The target is a phosphotyrosine protein phosphatase I domain-containing protein from Chloroflexota. Its site is made largely of loops, with neighbouring helices alongside, and mixes polar, charged and aromatic side chains.

Target sequence: MFSVLFVCTGNQFRSPIAAEVFRNQLMQDGRIHEWKVSSAGTWTSNGRRLPAVALELARSFGLDLSGHLTRMIDTSILEEADLVLVMENGHKESIQVEFPFARKKVFLLSQVLEGEASEIPDPSKAIDDAKNIIREMIDMIHKGINNIYLLAEDK

The starting binder is a helical minibinder of 75 residues: SEASRRAQIAFNRVLSREKRQRLAALMPGENFDLVLEGFGRVYEEAGELGVSSMSVEELARRIQEKVDEIRAERQ

This is the structural model for those sequences.
Amino acid sequence: MFSVLFVCTGNQFRSPIAAEVFRNQLMQDGRIHEWKVSSAGTWTSNGRRLPAVALELARSFGLDLSGHLTRMIDTSILEEADLVLVMENGHKESIQVEFPFARKKVFLLSQVLEGEASEIPDPSKAIDDAKNIIREMIDMIHKGINNIYLLAEDK
Amino acid sequence: SEASRRAQIAFNRVLSREKRQRLAALMPGENFDLVLEGFGRVYEEAGELGVSSMSVEELARRIQEKVDEIRAERQ
């Protein structure tokens, strides 16, 4: 069982969508029973339902996140993860400083999937571009998912 | 950005995890980069001791005022 954790700031857009997309691909590949897939945020409150705009955006990609509850990263969440995938360099650096034990398992998502250290912008800051931002993230996951499979095999 | 990275580290250092979580509940959906920038302005005005002595509710209000000012400056 390999545990992957997707992390963004609010746990409302990027990380819950990335987790659901990855989970769906695992099901299609017949691998879902080998994995634990979850998401969290670096700055959010626990136990909140997603706002309507996030639910509507996810639905436009065929994803139902109505059962998702937000949560903020903590030691327990990070200890359970074998791999932590973040959207921005600020996420990576802040996790590594606050939770030093996790330093070697935190990586930028784009670096793992594409080999390039680009950031995935917060769709809530540029709502006119939100769908394109999320589409690019989803495409990146689909194209690069085998890189994550290889990391799990090396474990 | 480098400035954003440093601001986030300072934010995490000055405010406990509990306070940061409560701030998130008081400022739902706010742009975190603006929150960090607003925090920096409040910190420059009040100092570390001043920020530490504020209630989370007062801190949220002060940060939101700075965020609103920053938005106005950038329009």

All structures and outcomes here are computed, and none comes from an experiment. At the start, the binder's first helix lies against target Glu93, Ser94 and Val97, its second reaches target Met72 and Glu98, and its first three helices all touch target Trp43. Each design makes swaps in the current lead, initially this starting binder, and is compared with it.

The first design combines p.Pro28Ala and p.Phe32Met, and the modelled interaction gets much stronger. In binder helix 3, Phe32 rests on target Thr9 and Trp43. Its replacement lies against target Gly10, Trp43 and Thr44, with a backbone hydrogen bond to Gln12. Loop residue Ala28 grazes target Ser45 and Arg48, where proline has no lasting contact. The pose shifts, bringing binder Ser4 and Gln8 into hydrogen bonds with target Glu88. Flexible methionine may settle where a rigid ring cannot, though removing proline could also matter. Both swaps enter the current lead.

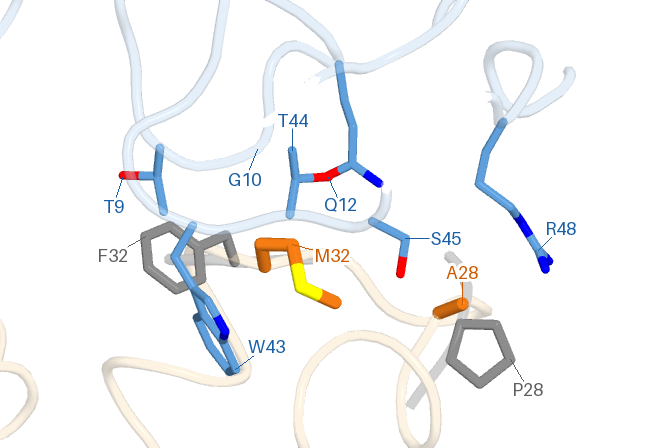
The p.Phe32Met and p.Pro28Ala swaps near target Gln12, Trp43 and Ser45, with the old binder laid onto the new pose, old side chains gray, new ones orange and target residues blue. These views use one predicted model apiece and draw its polar contacts as dashes; the text goes by what most predictions agree on, which may be fewer bonds.

With p.Arg20Asn and p.Leu36Tyr, the binder is predicted to bind far more weakly. In the lead, Arg20 in helix 2 forms a salt bridge with target Glu98 and a backbone hydrogen bond to Trp43, while Leu36 in helix 3 brushes target Thr9 and Trp43. The variant cannot be placed reliably. Short, neutral asparagine cannot make the salt bridge, and tyrosine may be too bulky.

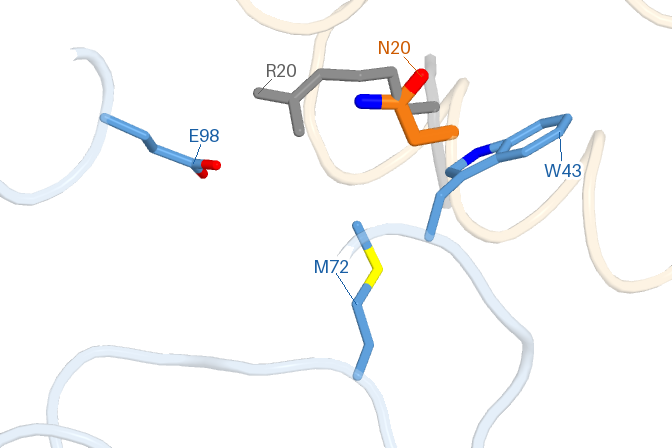
The p.Arg20Asn swap, with target Trp43, Met72 and Glu98.

Next come p.Gln8Glu and p.Asp33Ser, and the modelled interface deteriorates sharply. Binder Gln8, in helix 1, hydrogen-bonds to target Glu88 and the His91 backbone, whereas glutamate bonds to Thr42. Binder Asp33, in helix 3, bonds to target Thr9 and pairs with Arg14. Serine gives up both for contacts with target Asp122 and Lys125. Losing the charge pair is a plausible cost, as is adding an acid near target Glu88.

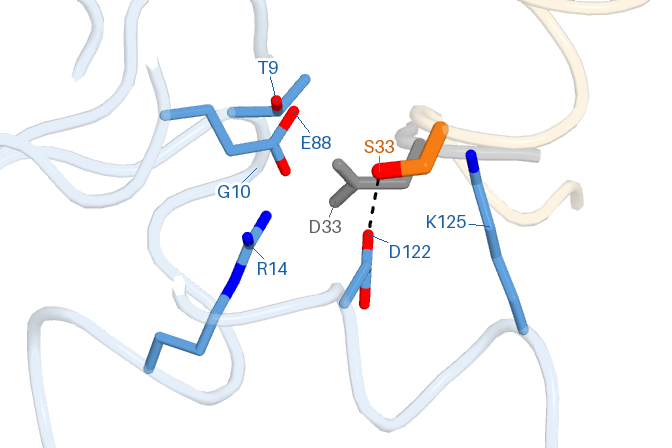
The p.Asp33Ser swap, with target Thr9, Arg14, Asp122 and Lys125.

The pair p.Arg17Trp and p.Arg74Glu is predicted to be very harmful. At binder position 17, in helix 2, tryptophan keeps arginine's contacts with target Asp74 and the Ile73 backbone and adds Met72, but loses the salt bridge to Glu98. Binder position 74, in helix 5, only skims target Lys125 with either charge. The missing salt bridge may contribute, along with binder Gln8 leaving target Glu88.

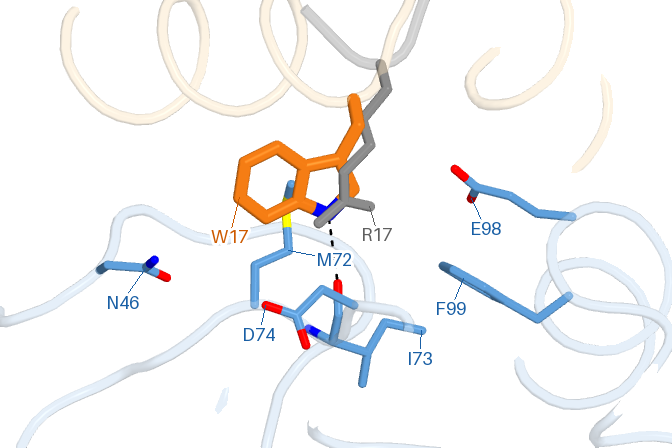
The p.Arg17Trp swap, with target Met72, Ile73, Asp74 and Glu98.

Introducing p.Arg20Pro and p.Glu30Gly is predicted to weaken binding greatly. No dependable pose emerges to compare with the lead, where Arg20 holds target Glu98 and Trp43 and the backbone of loop residue Glu30 bonds to target Gln12. Proline removes the positive charge and tends to disrupt helices, while glycine may loosen the loop.

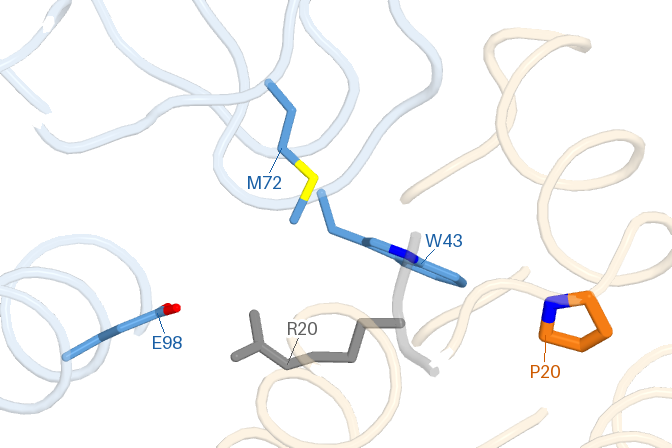
The p.Arg20Pro variant laid onto the earlier design's pose, with target Trp43, Met72 and Glu98.

For p.Ser4Arg with p.Leu23Phe, the modelled interaction gets weaker. Binder Ser4, in helix 1, hydrogen-bonds to target Glu88. Arginine makes salt bridges to target Glu88 and Asp122 and bonds to Thr9, but also approaches the positive Arg14. Binder Phe23 sits on target Trp43 as leucine does, while neighbouring Ala24 loses that ring. Repulsion or crowding may outweigh the new salt bridges.

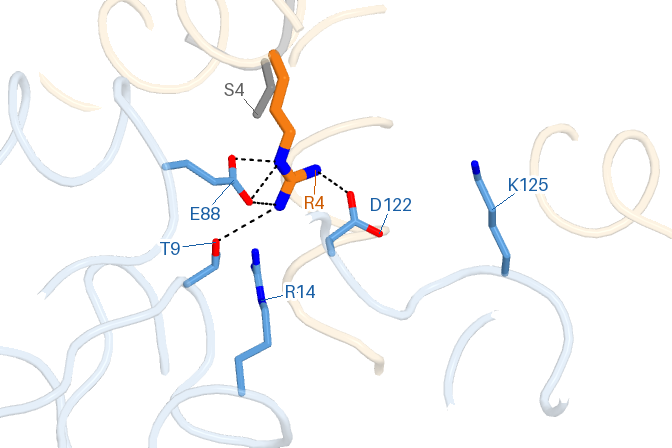
The p.Ser4Arg swap, with target Thr9, Arg14, Glu88 and Asp122.

A design carrying p.Gln21Arg and p.Gly29Glu leaves predicted binding about the same. Gln21, in binder helix 2, rests against target Met72, which arginine only brushes. In the binder's loop, Glu29 turns glycine's faint contact with target Arg48 into a salt bridge. An exposed charge pair may be worth little, or the swaps may cancel. Neither is kept.

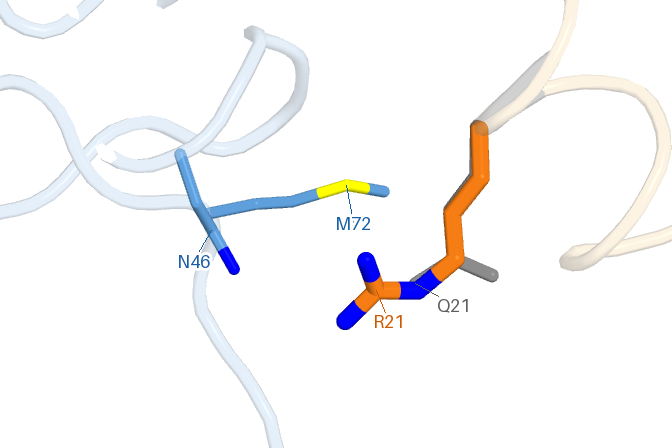
The p.Gln21Arg swap, with target Asn46 and Met72.

When p.Arg5Lys accompanies p.Arg17Tyr, the binder is predicted to bind much more weakly. Lysine in helix 1 preserves Arg5's salt bridge to target Glu93 but loses its contact with Asn89. Binder Tyr17 keeps the bond to the target's Ile73 backbone and gains Met72, without arginine's bridge to Glu98. Binder Gln8 also loses its bonds to target Glu88 and His91, so the cost may be spread across both helices.

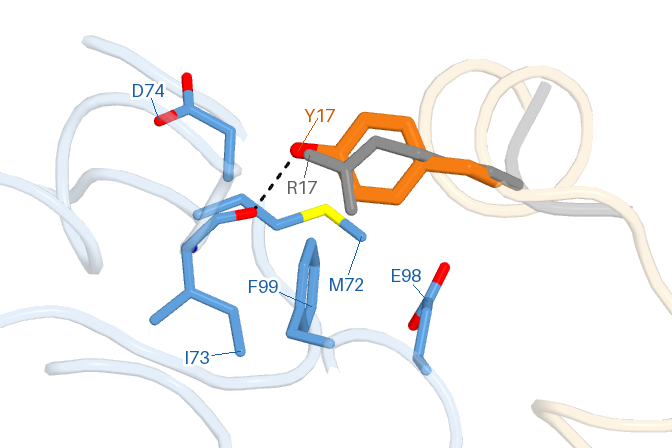
The p.Arg17Tyr swap, with target Met72, Ile73, Asp74 and Glu98.

The swaps p.Asp33Thr and p.Arg74Lys make the modelled interaction far weaker. Like serine, binder Thr33 contacts target Asp122 and Lys125 and abandons aspartate's bonds to Thr9 and Arg14. Binder position 74 keeps its charge and its glancing contact with target Lys125. With so mild a companion swap, the loss of the acid is the likelier cause.

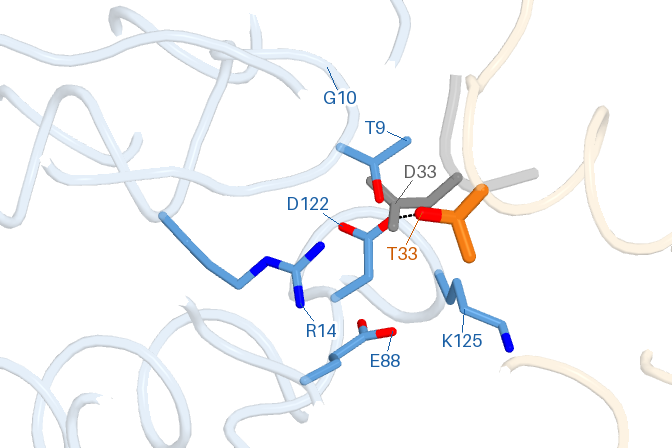
The p.Asp33Thr swap, with target Thr9, Arg14, Asp122 and Lys125.

Combining p.Met32Phe with p.Glu37Tyr causes a large deterioration of the modelled interface. The binder's restored phenylalanine returns to target Thr9 and Trp43, giving up methionine's contacts with Gly10, Thr44 and Gln12. In binder helix 3, Glu37 just reaches target Lys125, and tyrosine finds no steady partner. This supports a role for Met32, although the second swap prevents a clean test.

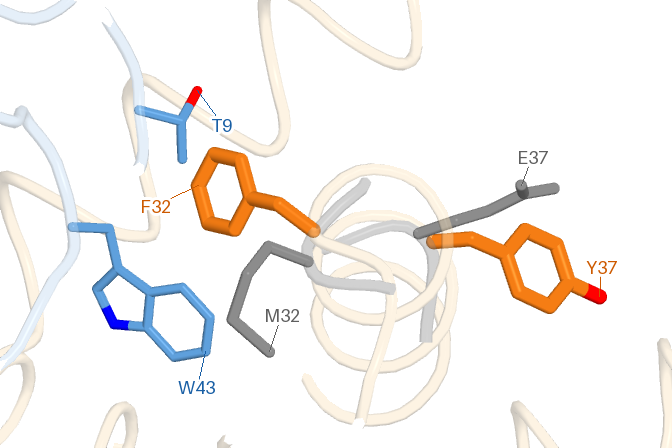
The p.Met32Phe and p.Glu37Tyr swaps, with target Thr9 and Trp43 and the old binder laid onto the new pose.

Together, p.Arg5Glu and p.Asn12Lys are predicted to weaken binding substantially. At binder position 5, a salt bridge with target Glu93 becomes a meeting of like charges. Further along helix 1, Asn12 hardly reaches target Ser94 and Glu98, whereas lysine hydrogen-bonds to the former and pairs with the latter. That gain apparently cannot offset the repulsion and binder Gln8's lost bonds to target Glu88 and His91.

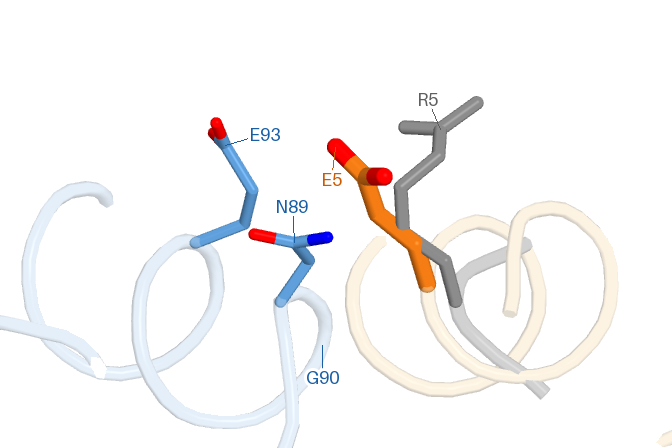
The p.Arg5Glu swap, with target Asn89, Gly90 and Glu93.

The design with p.Arg20Phe and p.Leu36Phe is predicted to bind far more weakly. Its position on the target is too uncertain to read contacts from. Phenylalanine cannot replace binder Arg20's salt bridge to target Glu98, and a ring at binder position 36 may crowd target Thr9 and Trp43. Every replacement of Arg20 has ended without a reliable pose, though always alongside another swap.

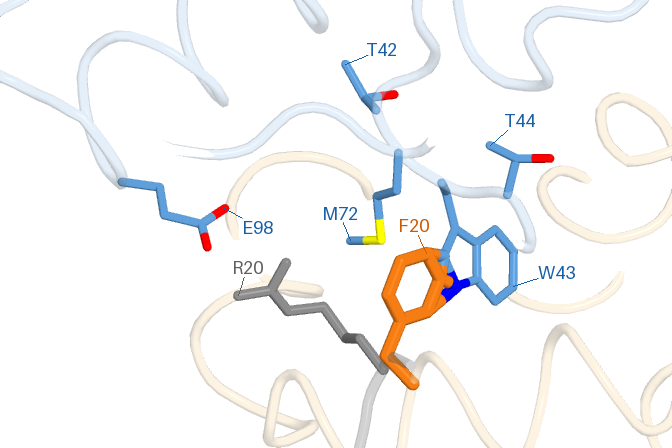
The p.Arg20Phe swap, with target Trp43, Met72 and Glu98.

Pairing p.Arg5Lys with p.Phe11Trp is predicted to be harmful. Binder Lys5 again keeps the bridge to target Glu93 and loses Asn89. In helix 1, Trp11 extends phenylalanine's contact with target Trp43 to Thr42 and Ser94, but binder Ala24 loses Trp43 and Ile9 loses Ser94. The larger ring may displace its neighbours, or lysine may be a poor substitute for arginine.

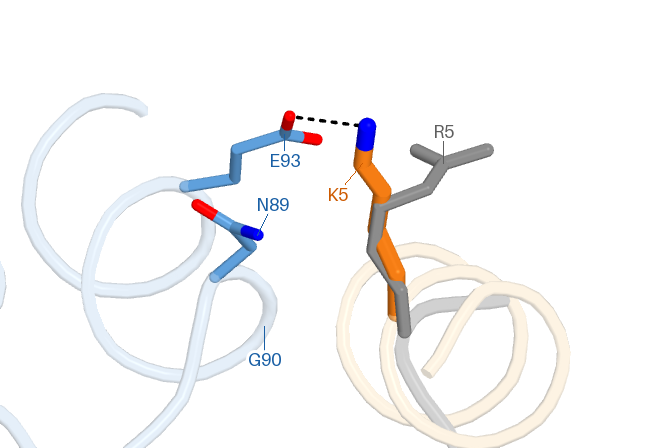
The p.Arg5Lys swap, with target Asn89, Gly90 and Glu93.

With p.Phe11Leu and p.Gln64Arg, the modelled interface improves. Binder Leu11 lies on target Trp43 as phenylalanine does, and position 64, in helix 5, has no lasting target contact before or after. Binder Gln8 moves from target Glu88 to Thr42 and Ser94, and the Ser1 backbone picks up Glu88. The smaller leucine may let helix 1 settle, but the contacts do not clearly explain the gain, and similar Gln8 movements occur in designs that fare worse. Both swaps join the current lead.

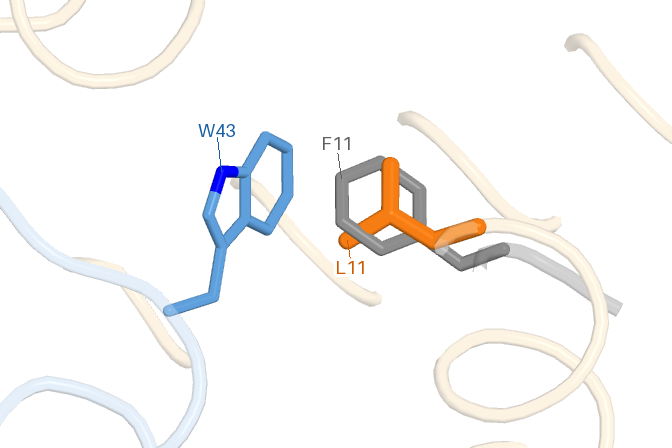
The p.Phe11Leu swap, with target Trp43.

Adding p.Ala25Tyr and p.Glu30His is predicted to be harmless, with no evident gain. Binder position 25, in helix 2, only grazes target Ser45 as either residue. Binder His30 retains glutamate's bond to target Gln12, which uses the binder's backbone and so plausibly tolerates a different side chain. The current lead stays.

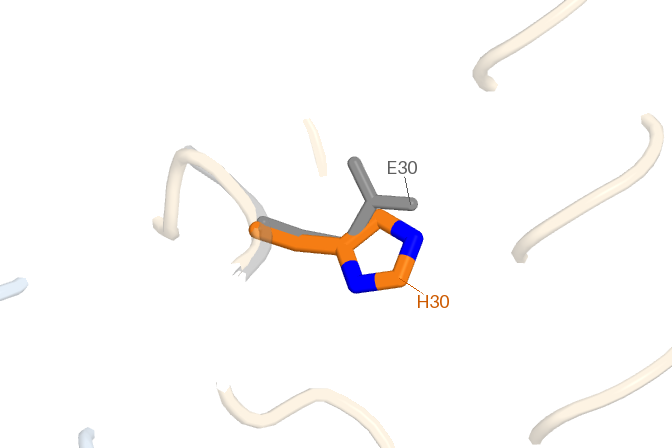
The p.Glu30His swap, with no target residue near enough to be drawn.

After p.Asp33Glu and p.Leu36Ile, the modelled interaction gets weaker. Binder Glu33 keeps aspartate's bonds to target Thr9 and Arg14 and adds one to the Thr9 backbone. Binder Ile36 meets target Thr9 and Trp43 as leucine does. However, binder Leu34 loses target Ser124, Phe39 loses Trp43 and Ser4 loses Glu88. A longer acid or a differently branched side chain may nudge helix 3 out of place.

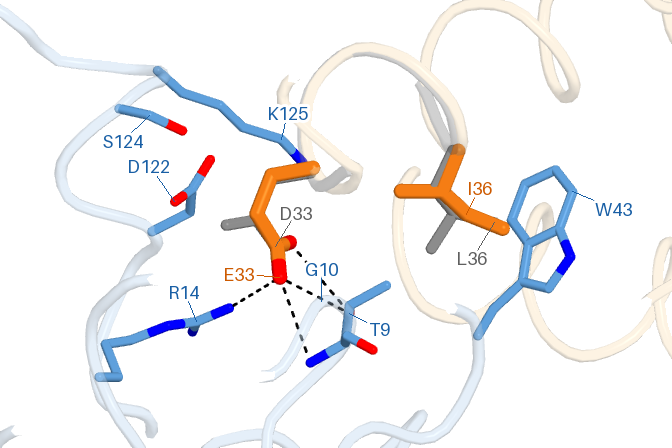
The p.Asp33Glu and p.Leu36Ile swaps, with target Thr9, Arg14, Trp43 and Asp122.

A design with p.Ser4Asp and p.Arg17Tyr shows essentially no change in predicted binding. Binder Asp4 trades serine's hydrogen bond to target Glu88 for repulsion from it and a salt bridge to Lys125, which binder Glu37 now also pairs with. Binder Tyr17 keeps the bond to the target's Ile73 backbone and leans on Met72 and Ile73 instead of Asp74. In this lead Arg17 already lacks its bridge to target Glu98, which may explain why tyrosine is tolerated here. Neither swap is kept.

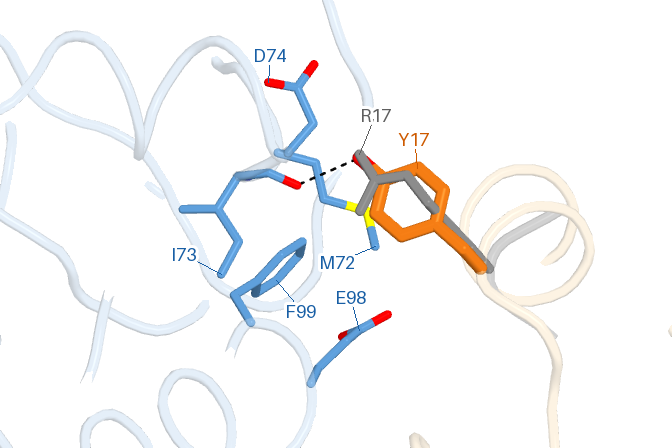
The p.Arg17Tyr swap, with target Met72, Ile73, Asp74 and Glu98.

The best design overall carries p.Phe11Leu, p.Pro28Ala, p.Phe32Met and p.Gln64Arg. It is predicted to bind much more tightly than the starting binder, with a confidently modelled interface.

Final sequence: SEASRRAQIALNRVLSREKRQRLAALMAGENMDLVLEGFGRVYEEAGELGVSSMSVEELARRIREKVDEIRAERQ

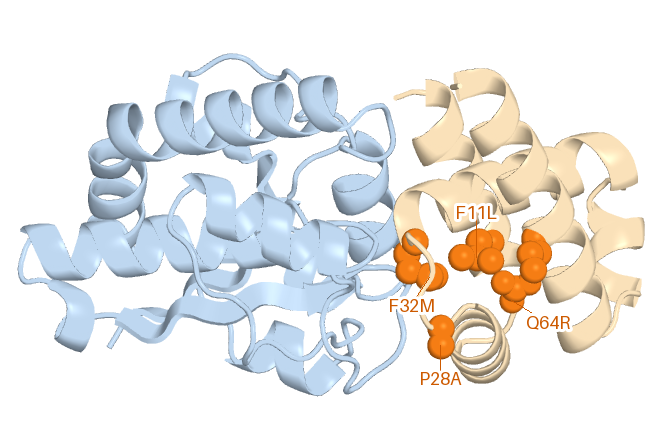
The whole final complex, with the target pale blue, the binder pale orange and side chains that differ from the start as orange spheres.

Since the swaps all come in pairs, preferences at single positions remain inferences. The predictions favor a mostly aliphatic cradle around target Trp43, formed by binder Leu11, Leu23, Ala24, Met32, Val35 and Leu36 together with Phe39. Flexible methionine appears to suit position 32, where it also lies along target Gly10, Gln12 and Thr44. Designs with aromatic rings at binder positions 11, 23, 32 or 36 fare worse than those with leucine or methionine there.

Around that core, the predictions favor binder Arg20 facing target Glu98, Arg5 facing target Glu93, and the short acid Asp33 facing target Arg14 and Thr9. Neutral, polar Gln8 serves target Thr42 and Ser94. Binder positions 21, 25, 29 and 30 appear more permissive, as can 4 and 17, depending on the accompanying residues. The changes to avoid are removing the charge at binder position 20 or 33, putting an acid at 5 or 8, and adding bulk beside target Trp43, even when it brings extra contacts.